Scientist: The target is a bacterial NADAR domain-containing protein, with this sequence: MALLFHSKNPATDWLSNLSPHGFVLSGVKWRSVEHCYQAAKYEDASIVKIIQTASSPLAARKAGQNRSLAPRQDWDENKIRVMTEAVRAKFTQNRRLREQLLATGDEELVHLSRNDLFWGRTAEGGGENRLGLILMEVRSELRRQDG

The starting design is an 80-residue minibinder: MDDYDFFDWDDEMSDEEARAILLDLEEYFQILAENKPESKDEEERQGRLKNFLKSWMEDFKEEFKDNPDIMEALEKVMNA

Modelled complex:
Amino acid sequence: MALLFHSKNPATDWLSNLSPHGFVLSGVKWRSVEHCYQAAKYEDASIVKIIQTASSPLAARKAGQNRSLAPRQDWDENKIRVMTEAVRAKFTQNRRLREQLLATGDEELVHLSRNDLFWGRTAEGGGENRLGLILMEVRSELRRQDG
Amino acid sequence: MDDYDFFDWDDEMSDEEARAILLDLEEYFQILAENKPESKDEEERQGRLKNFLKSWMEDFKEEFKDNPDIMEALEKVMNA
């Protein structure tokens, strides 16, 4: 009863932060959840612009995971809220994705990851699966809007 | 087939994806070279941005050190 998703599986990639489905937040266009999440780590406008304009979601991820720069001081306190806002915008503003998410019914959504014990869950069952929890929360919100 | 390795490939880059990142980096360095700073504040901002881009290139270099075609392309960007 669980749908396992990751970016390299074409059947489930639309659930991943690396999917190239854009949205607008506070008047700013984002090419993907990943662009938005990684840019939110930084306060320097030039660095934010570099990440915002990266040619792909994976490019944005690699740029934002820069080993020489620490995220903003309050990043750990805000990263769940940032991810939630980006994921909500993606599925609210893209009608086909909204319909696909609702079509998953009550399935548990699990971000399958080898190394990310916060956003995902490993094959052995370790990890918090926070991205999956956010997706299921957004699914519930969308269901209430349609209902 | 090893399901464990399959699940970890989210972060793996194809050669096509790697080359796209190199094009991004080349463009950003070109923009810095073409835009001469007109104030001390602009100089400092450009310095921070240059350091950010160099650090990204070093991470990229480490990831692709065993790929001669990608490393050749990276060297052209580094020497531009």

Colleague: All the structures and binding changes here are computed predictions, not experimental observations.

Scientist: The first variant is F52E. The binder's F52, in helix 2, rests against the target's I47, I50, A63, N66 and L69, and its backbone hydrogen-bonds to N66. What happens?

Colleague: Predicted affinity decreases sharply, and the variant cannot be placed on the target with confidence. That leaves no new contacts to interpret, but the patch is mostly nonpolar. Glutamate probably gives up the ring's broad hydrophobic contact and brings a charge that is costly to bury.

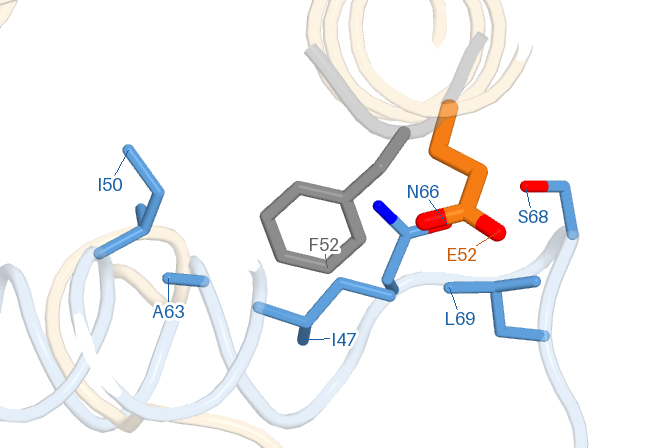
F52E laid onto the earlier design's pose, with the old side chain gray, the new one orange and target residues, including I47, I50 and L69, blue. Each close-up shows one of several predicted models, with close polar atoms joined by dashes; the description keeps to bonds found in a majority of the models.

Scientist: What about E17T? In the starting design, still our template, E17 of helix 1 forms a salt bridge with the target's K8.

Colleague: It is a much poorer predicted binder. Threonine loses the bridge and lies against the target's L58 instead. The missing charge need not be the cause: a short side chain branched next to the backbone tends to suit a helix poorly, and may fit awkwardly here.

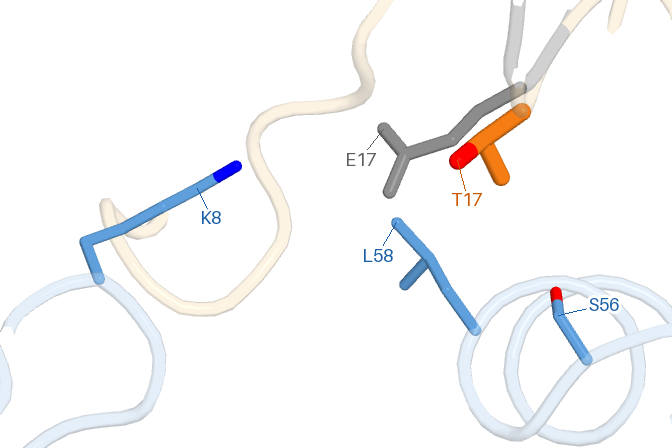
E17T near the target's K8, S56 and L58.

Scientist: And E17Q, replacing that same partner of the target's K8 with an amide?

Colleague: Computed binding is essentially unchanged, so the template keeps E17. Glutamine only grazes the target's K8 and L58. The salt bridge therefore seems dispensable, which suggests that threonine's trouble lies in its shape or helix preference.

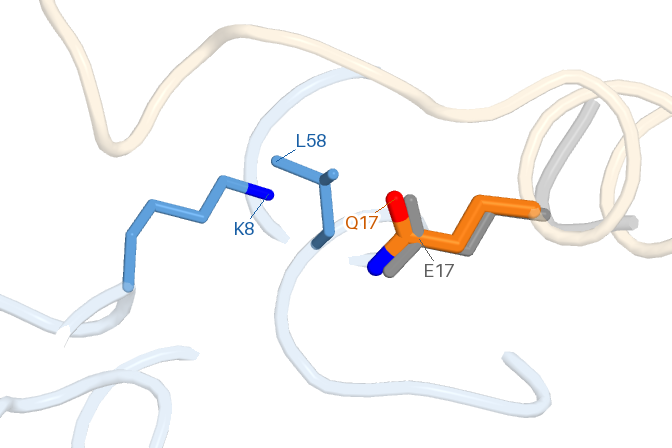
Close-up of E17Q with the target's K8 and L58.

Scientist: D24, also in helix 1, sits against the target's S55 and hydrogen-bonds to both its side chain and its backbone. How does D24H fare?

Colleague: The calculation strongly disfavors it. Histidine still touches that serine, but the hydrogen bonds are gone. A compact carboxylate can accept bonds from a hydroxyl and a backbone amide together, an arrangement the bulkier ring probably cannot reproduce.

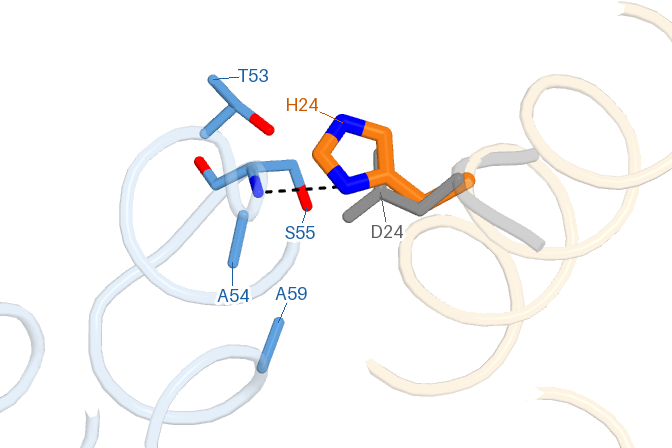
D24H beside the target's T53, A54, S55 and A59.

Scientist: In the binder's N-terminal loop, F7 just brushes the target's R114. What does F7K do?

Colleague: Predicted affinity increases, and this variant becomes the template. Lysine makes only glancing contact with the target's R114 and N115. Elsewhere, the binder's D59 gains a hydrogen bond to the target's N66, while those from the binder's R45 to S46 and from F52's backbone to N66 disappear. The contacts offer no clear explanation, though lysine may suit a loose, acidic loop better than an exposed aromatic ring does.

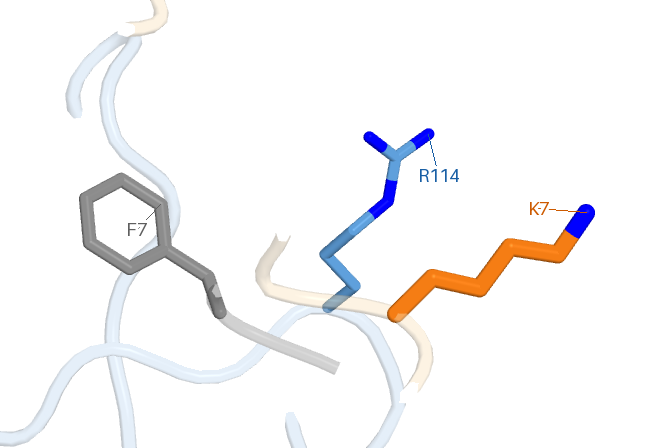
F7K by the target's R114, with the old binder laid onto the new pose.

Scientist: Suppose that lysine, with its light contact to the target's R114 and N115, becomes arginine: K7R.

Colleague: Computed binding goes down, so lysine stays. The new residue's backbone hydrogen-bonds to the target's N115, but its positive charge comes close to the target's K62. Repulsion in this particular pose may outweigh the added bond.

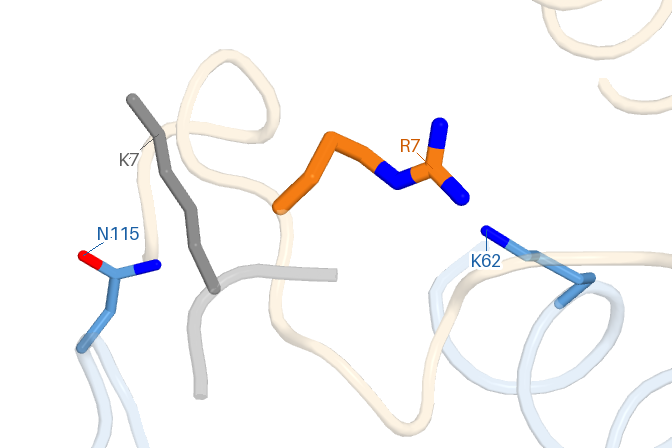
K7R with the target's K62 and N115, the old binder laid onto the new pose.

Scientist: Back in helix 1, I21 leans on the target's A59. What comes of I21M?

Colleague: This one is a better predicted binder, and the template now carries both F7K and I21M. Methionine keeps the contact with A59 and also reaches the target's K62. The binder's W56 gains contact with the target's I50, while F52 loses its contact with I47. A longer, flexible nonpolar side chain plausibly fills this space better, lying along the hydrocarbon part of the lysine.

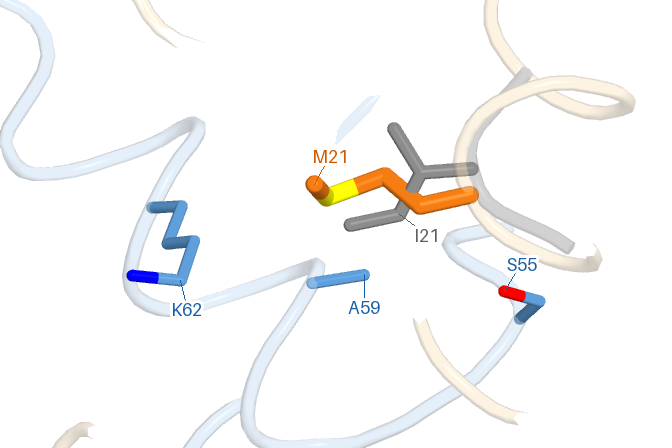
I21M against the target's S55, A59 and K62.

Scientist: The binder has its own S55, in helix 2, which hydrogen-bonds to the target's N66. How about S55G?

Colleague: It is disfavored by the calculation. Glycine merely skims the target's N66 and S68, and the binder's D59 also loses its bond to N66. Gains elsewhere, including a salt bridge from the binder's R48 to the target's D44, do not make up for it. Removing the hydroxyl and loosening the helix could both contribute.

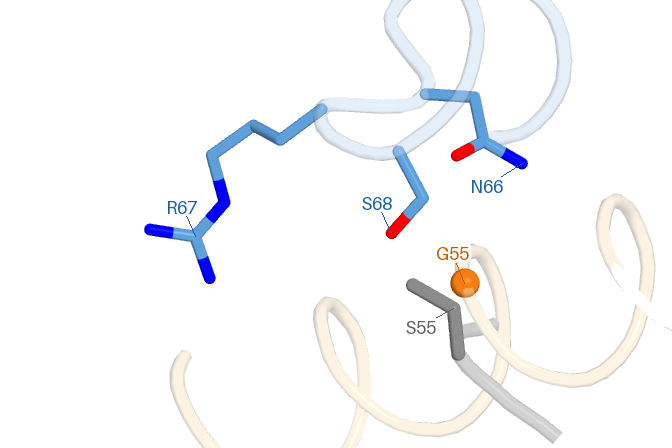
S55G opposite the target's N66, R67 and S68.

Scientist: In this template, the binder's loop residue D10 makes only faint contact with the target's S7, L18, L58, R61 and H111. Does D10E change anything?

Colleague: Predicted affinity stays about level, and the mutation is not kept. Glutamate settles against the target's H6 and S7, hydrogen-bonding to the serine's side chain and backbone, and the binder's M13 gains contact with the target's A59. Perhaps these bonds do little more than replace bonds to water, or are offset by the cost of ordering a longer side chain.

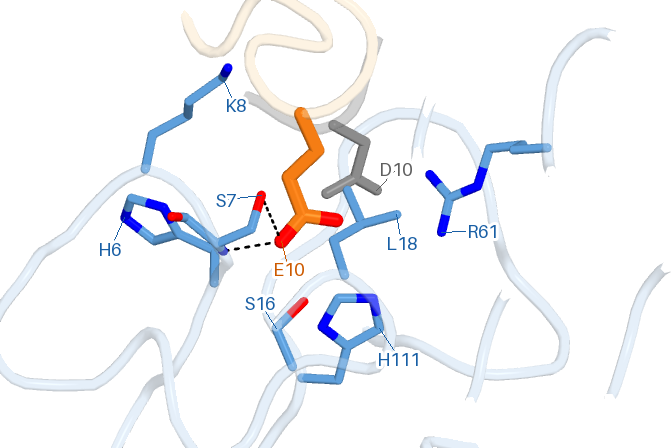
D10E among target residues including H6, S7, K8 and R61.

Scientist: F60, in the binder's helix 2, has no consistent contact with the target. What is the result of F60V?

Colleague: Computed binding drops steeply, although valine has no stable target contact either. The binder's W9 loses touch with the target's K8, and D59 loses its bond to N66, while F52 regains its starting contacts. The effect is presumably indirect: the large ring may support the binder's own core and hold the interface helices in position.

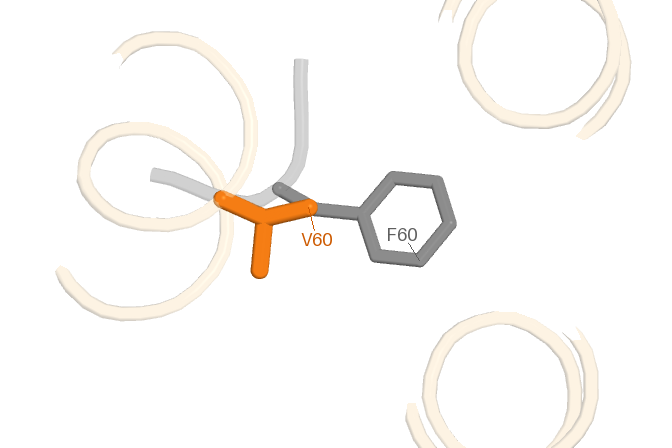
Close-up of F60V, with no target residue near enough to be drawn.

Scientist: The binder's E62, in the same helix, also lacks a lasting target contact. What about E62R?

Colleague: That makes a far poorer predicted binder. The new arginine lies close to the target's R67, and the binder's D59 again loses its hydrogen bond to N66. Repulsion is the likely reason, since reversing the charge puts a positive group next to a basic stretch of the target.

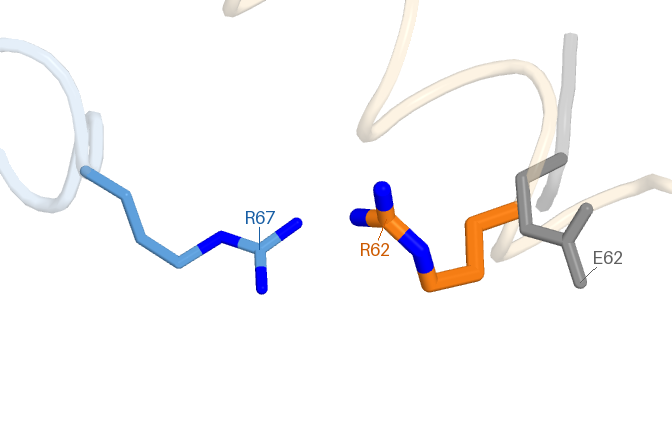
E62R near the target's R67.

Scientist: M13, in the loop before the binder's helix 1, nestles against the target's L58 and K62. How does M13H do?

Colleague: Predicted affinity falls a long way. Histidine touches the same residues, so the identity of its neighbors does not explain the loss. A rigid, polar ring may simply cover leucine and the stem of lysine less well than pliable, nonpolar methionine.

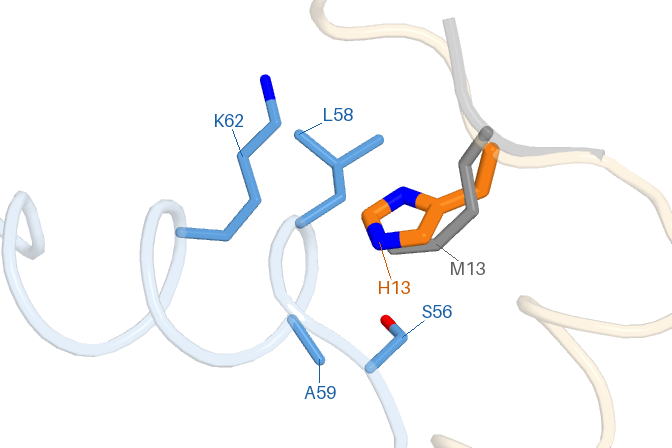
M13H with the target's S56, L58, A59 and K62.

Scientist: The binder's D59 hydrogen-bonds to the target's N66 and forms a salt bridge with R67. What if it is lengthened, as D59E?

Colleague: The calculation has no real preference, so aspartate stays. Glutamate keeps both interactions, sits more closely against N66 and adds a hydrogen bond to the backbone of R67. Either acid appears able to serve this site, and the extra reach brings no evident benefit.

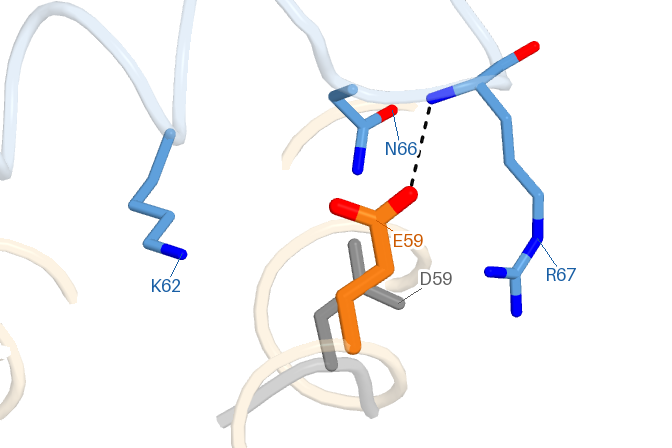
D59E facing the target's K62, N66 and R67.

Scientist: The binder's loop residue W9 lies across the target's H6 and K8. What follows from W9N?

Colleague: Computed binding hardly moves, and the template keeps W9. Asparagine contacts the target's R114 instead. The binder's F6 also meets the target's S113, and the backbone of the binder's D11 hydrogen-bonds to K62. The loop seems able to rearrange and trade one set of contacts for another.

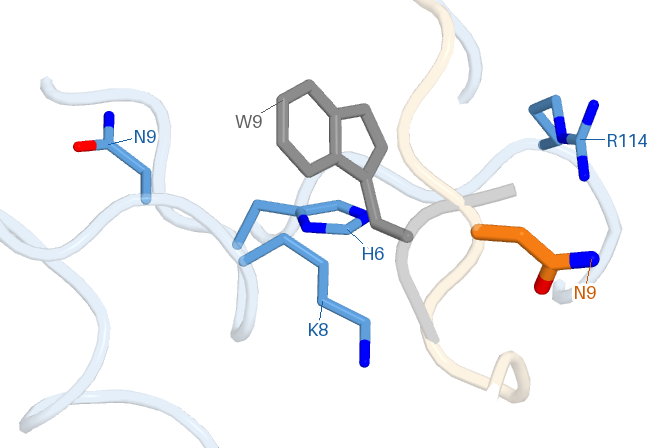
W9N with the target's H6, K8, N9 and R114.

Scientist: With I21M in the template, the binder's K7 rests against the target's R114. How does K7R fare in this setting?

Colleague: This time the predicted affinity is about the same, and lysine is retained. The arginine's backbone hydrogen-bonds to the target's R114, without the close approach to K62 seen earlier. The previous penalty may thus reflect where the loop lay, more than any general objection to arginine.

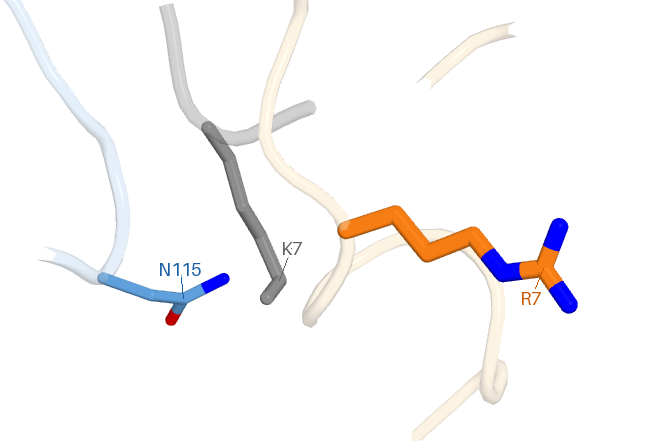
K7R beside the target's N115, with the old binder laid onto the new pose.

Scientist: Y28, in the binder's helix 1, covers the target's I50 and hydrogen-bonds to its backbone and to T53. What does Y28R give?

Colleague: It is heavily disfavored by the calculation. Arginine preserves those contacts and even adds a bond to the backbone of T53. However, the binder's D24 loses its bond to the side chain of the target's S55, amid gains and losses farther away. Tyrosine's flat ring probably shields I50 and sets the local geometry better than a flexible, charged chain.

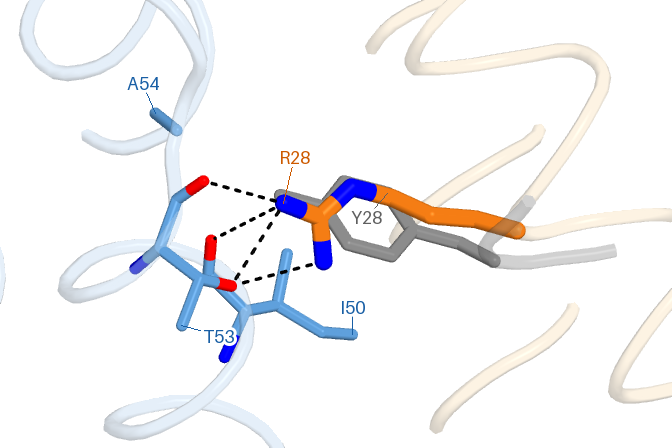
Y28R at the target's I50, T53 and A54.

Scientist: The binder's L49, in helix 2, also presses on the target's I50. And L49K?

Colleague: Computed binding goes down. Lysine still touches I50 and reaches the target's S46 too, with mixed changes elsewhere. Its hydrocarbon stem may partly stand in for leucine, but a charged tip is likely a poor match for the edge of this nonpolar patch.

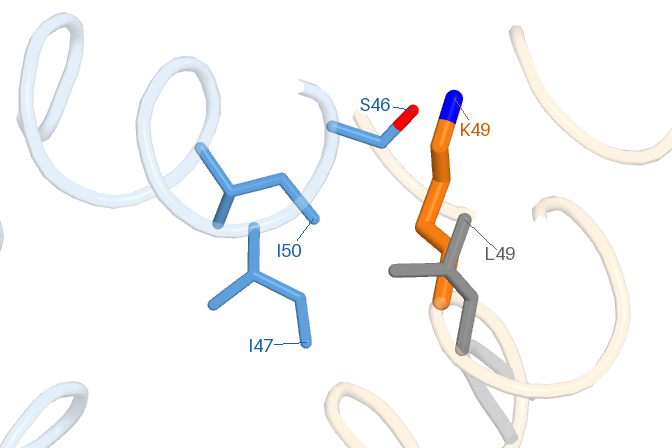
L49K alongside the target's S46, I47 and I50.

Scientist: One helical turn earlier, the binder's R45 now forms a salt bridge with the target's D44. What about R45K?

Colleague: There is no appreciable change in predicted affinity, so R45 remains. Lysine keeps the positive charge but only brushes D44. This peripheral bridge probably contributes little, as is common for ion pairs exposed to water.

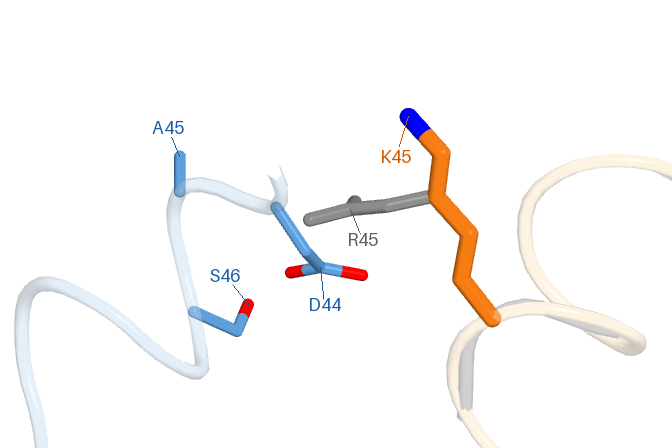
R45K near the target's D44, A45 and S46.

Scientist: L53, in the binder's helix 2, makes only marginal contact with the target's I50. How does L53A turn out?

Colleague: It is a much poorer predicted binder. Alanine has no persistent target contact. Despite some gains elsewhere, the binder's W56 comes away from the target's I50, and Y28 and D59 lose their hydrogen bonds to T53 and N66. Leucine likely braces its neighbors, so shrinking it could unsettle much of the binding face.

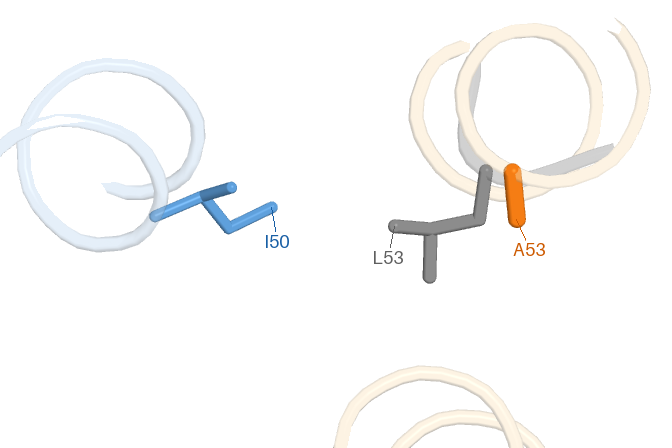
L53A and the target's I50.

Scientist: Which design comes out best overall?

Colleague: The template carrying F7K and I21M. It is a far better predicted binder than the start, with a confidently modelled interface. Its sequence is: MDDYDFKDWDDEMSDEEARAMLLDLEEYFQILAENKPESKDEEERQGRLKNFLKSWMEDFKEEFKDNPDIMEALEKVMNA

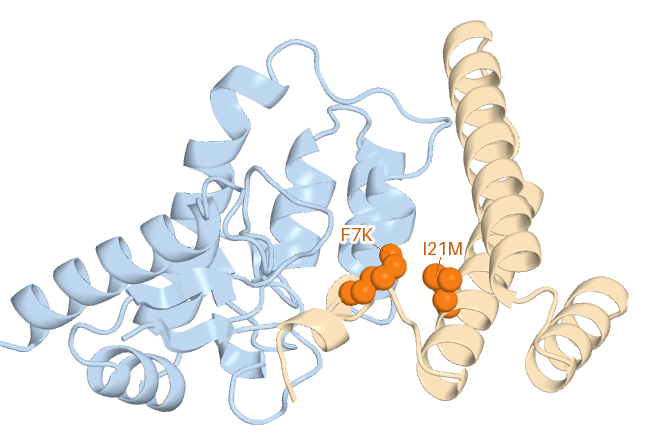
The final complex, with the target pale blue, the binder pale orange and the side chains changed from the start as orange spheres.

Scientist: So what does this target want from a binder?

Colleague: The predictions favor nonpolar cover for the target's I50, A63 and L69: aromatic rings at binder positions 28 and 52 and leucine at 49, with W56 alongside, though that residue is untested. Over the target's L58, A59 and K62, they favor flexible methionines at binder positions 13 and 21. Bulky nonpolar residues at 53 and 60 also seem important, probably as structural support.

Among the binder's polar residues, they favor aspartate at 24 for the target's S55, serine at 55 for its N66, and either acid at 59 for N66 and R67. Lysine is preferred to phenylalanine at binder position 7, while positions 9, 10 and 45 tolerate the substitutions tried, and 17 accepts glutamine.

The calculations argue against charges on the patch around the target's I50 and a positive residue facing its R67. In the binder, they disfavor histidine at 13 or 24, threonine at 17, glycine at 55 and smaller supporting residues. Extra hydrogen bonds alone do not reliably raise predicted affinity here.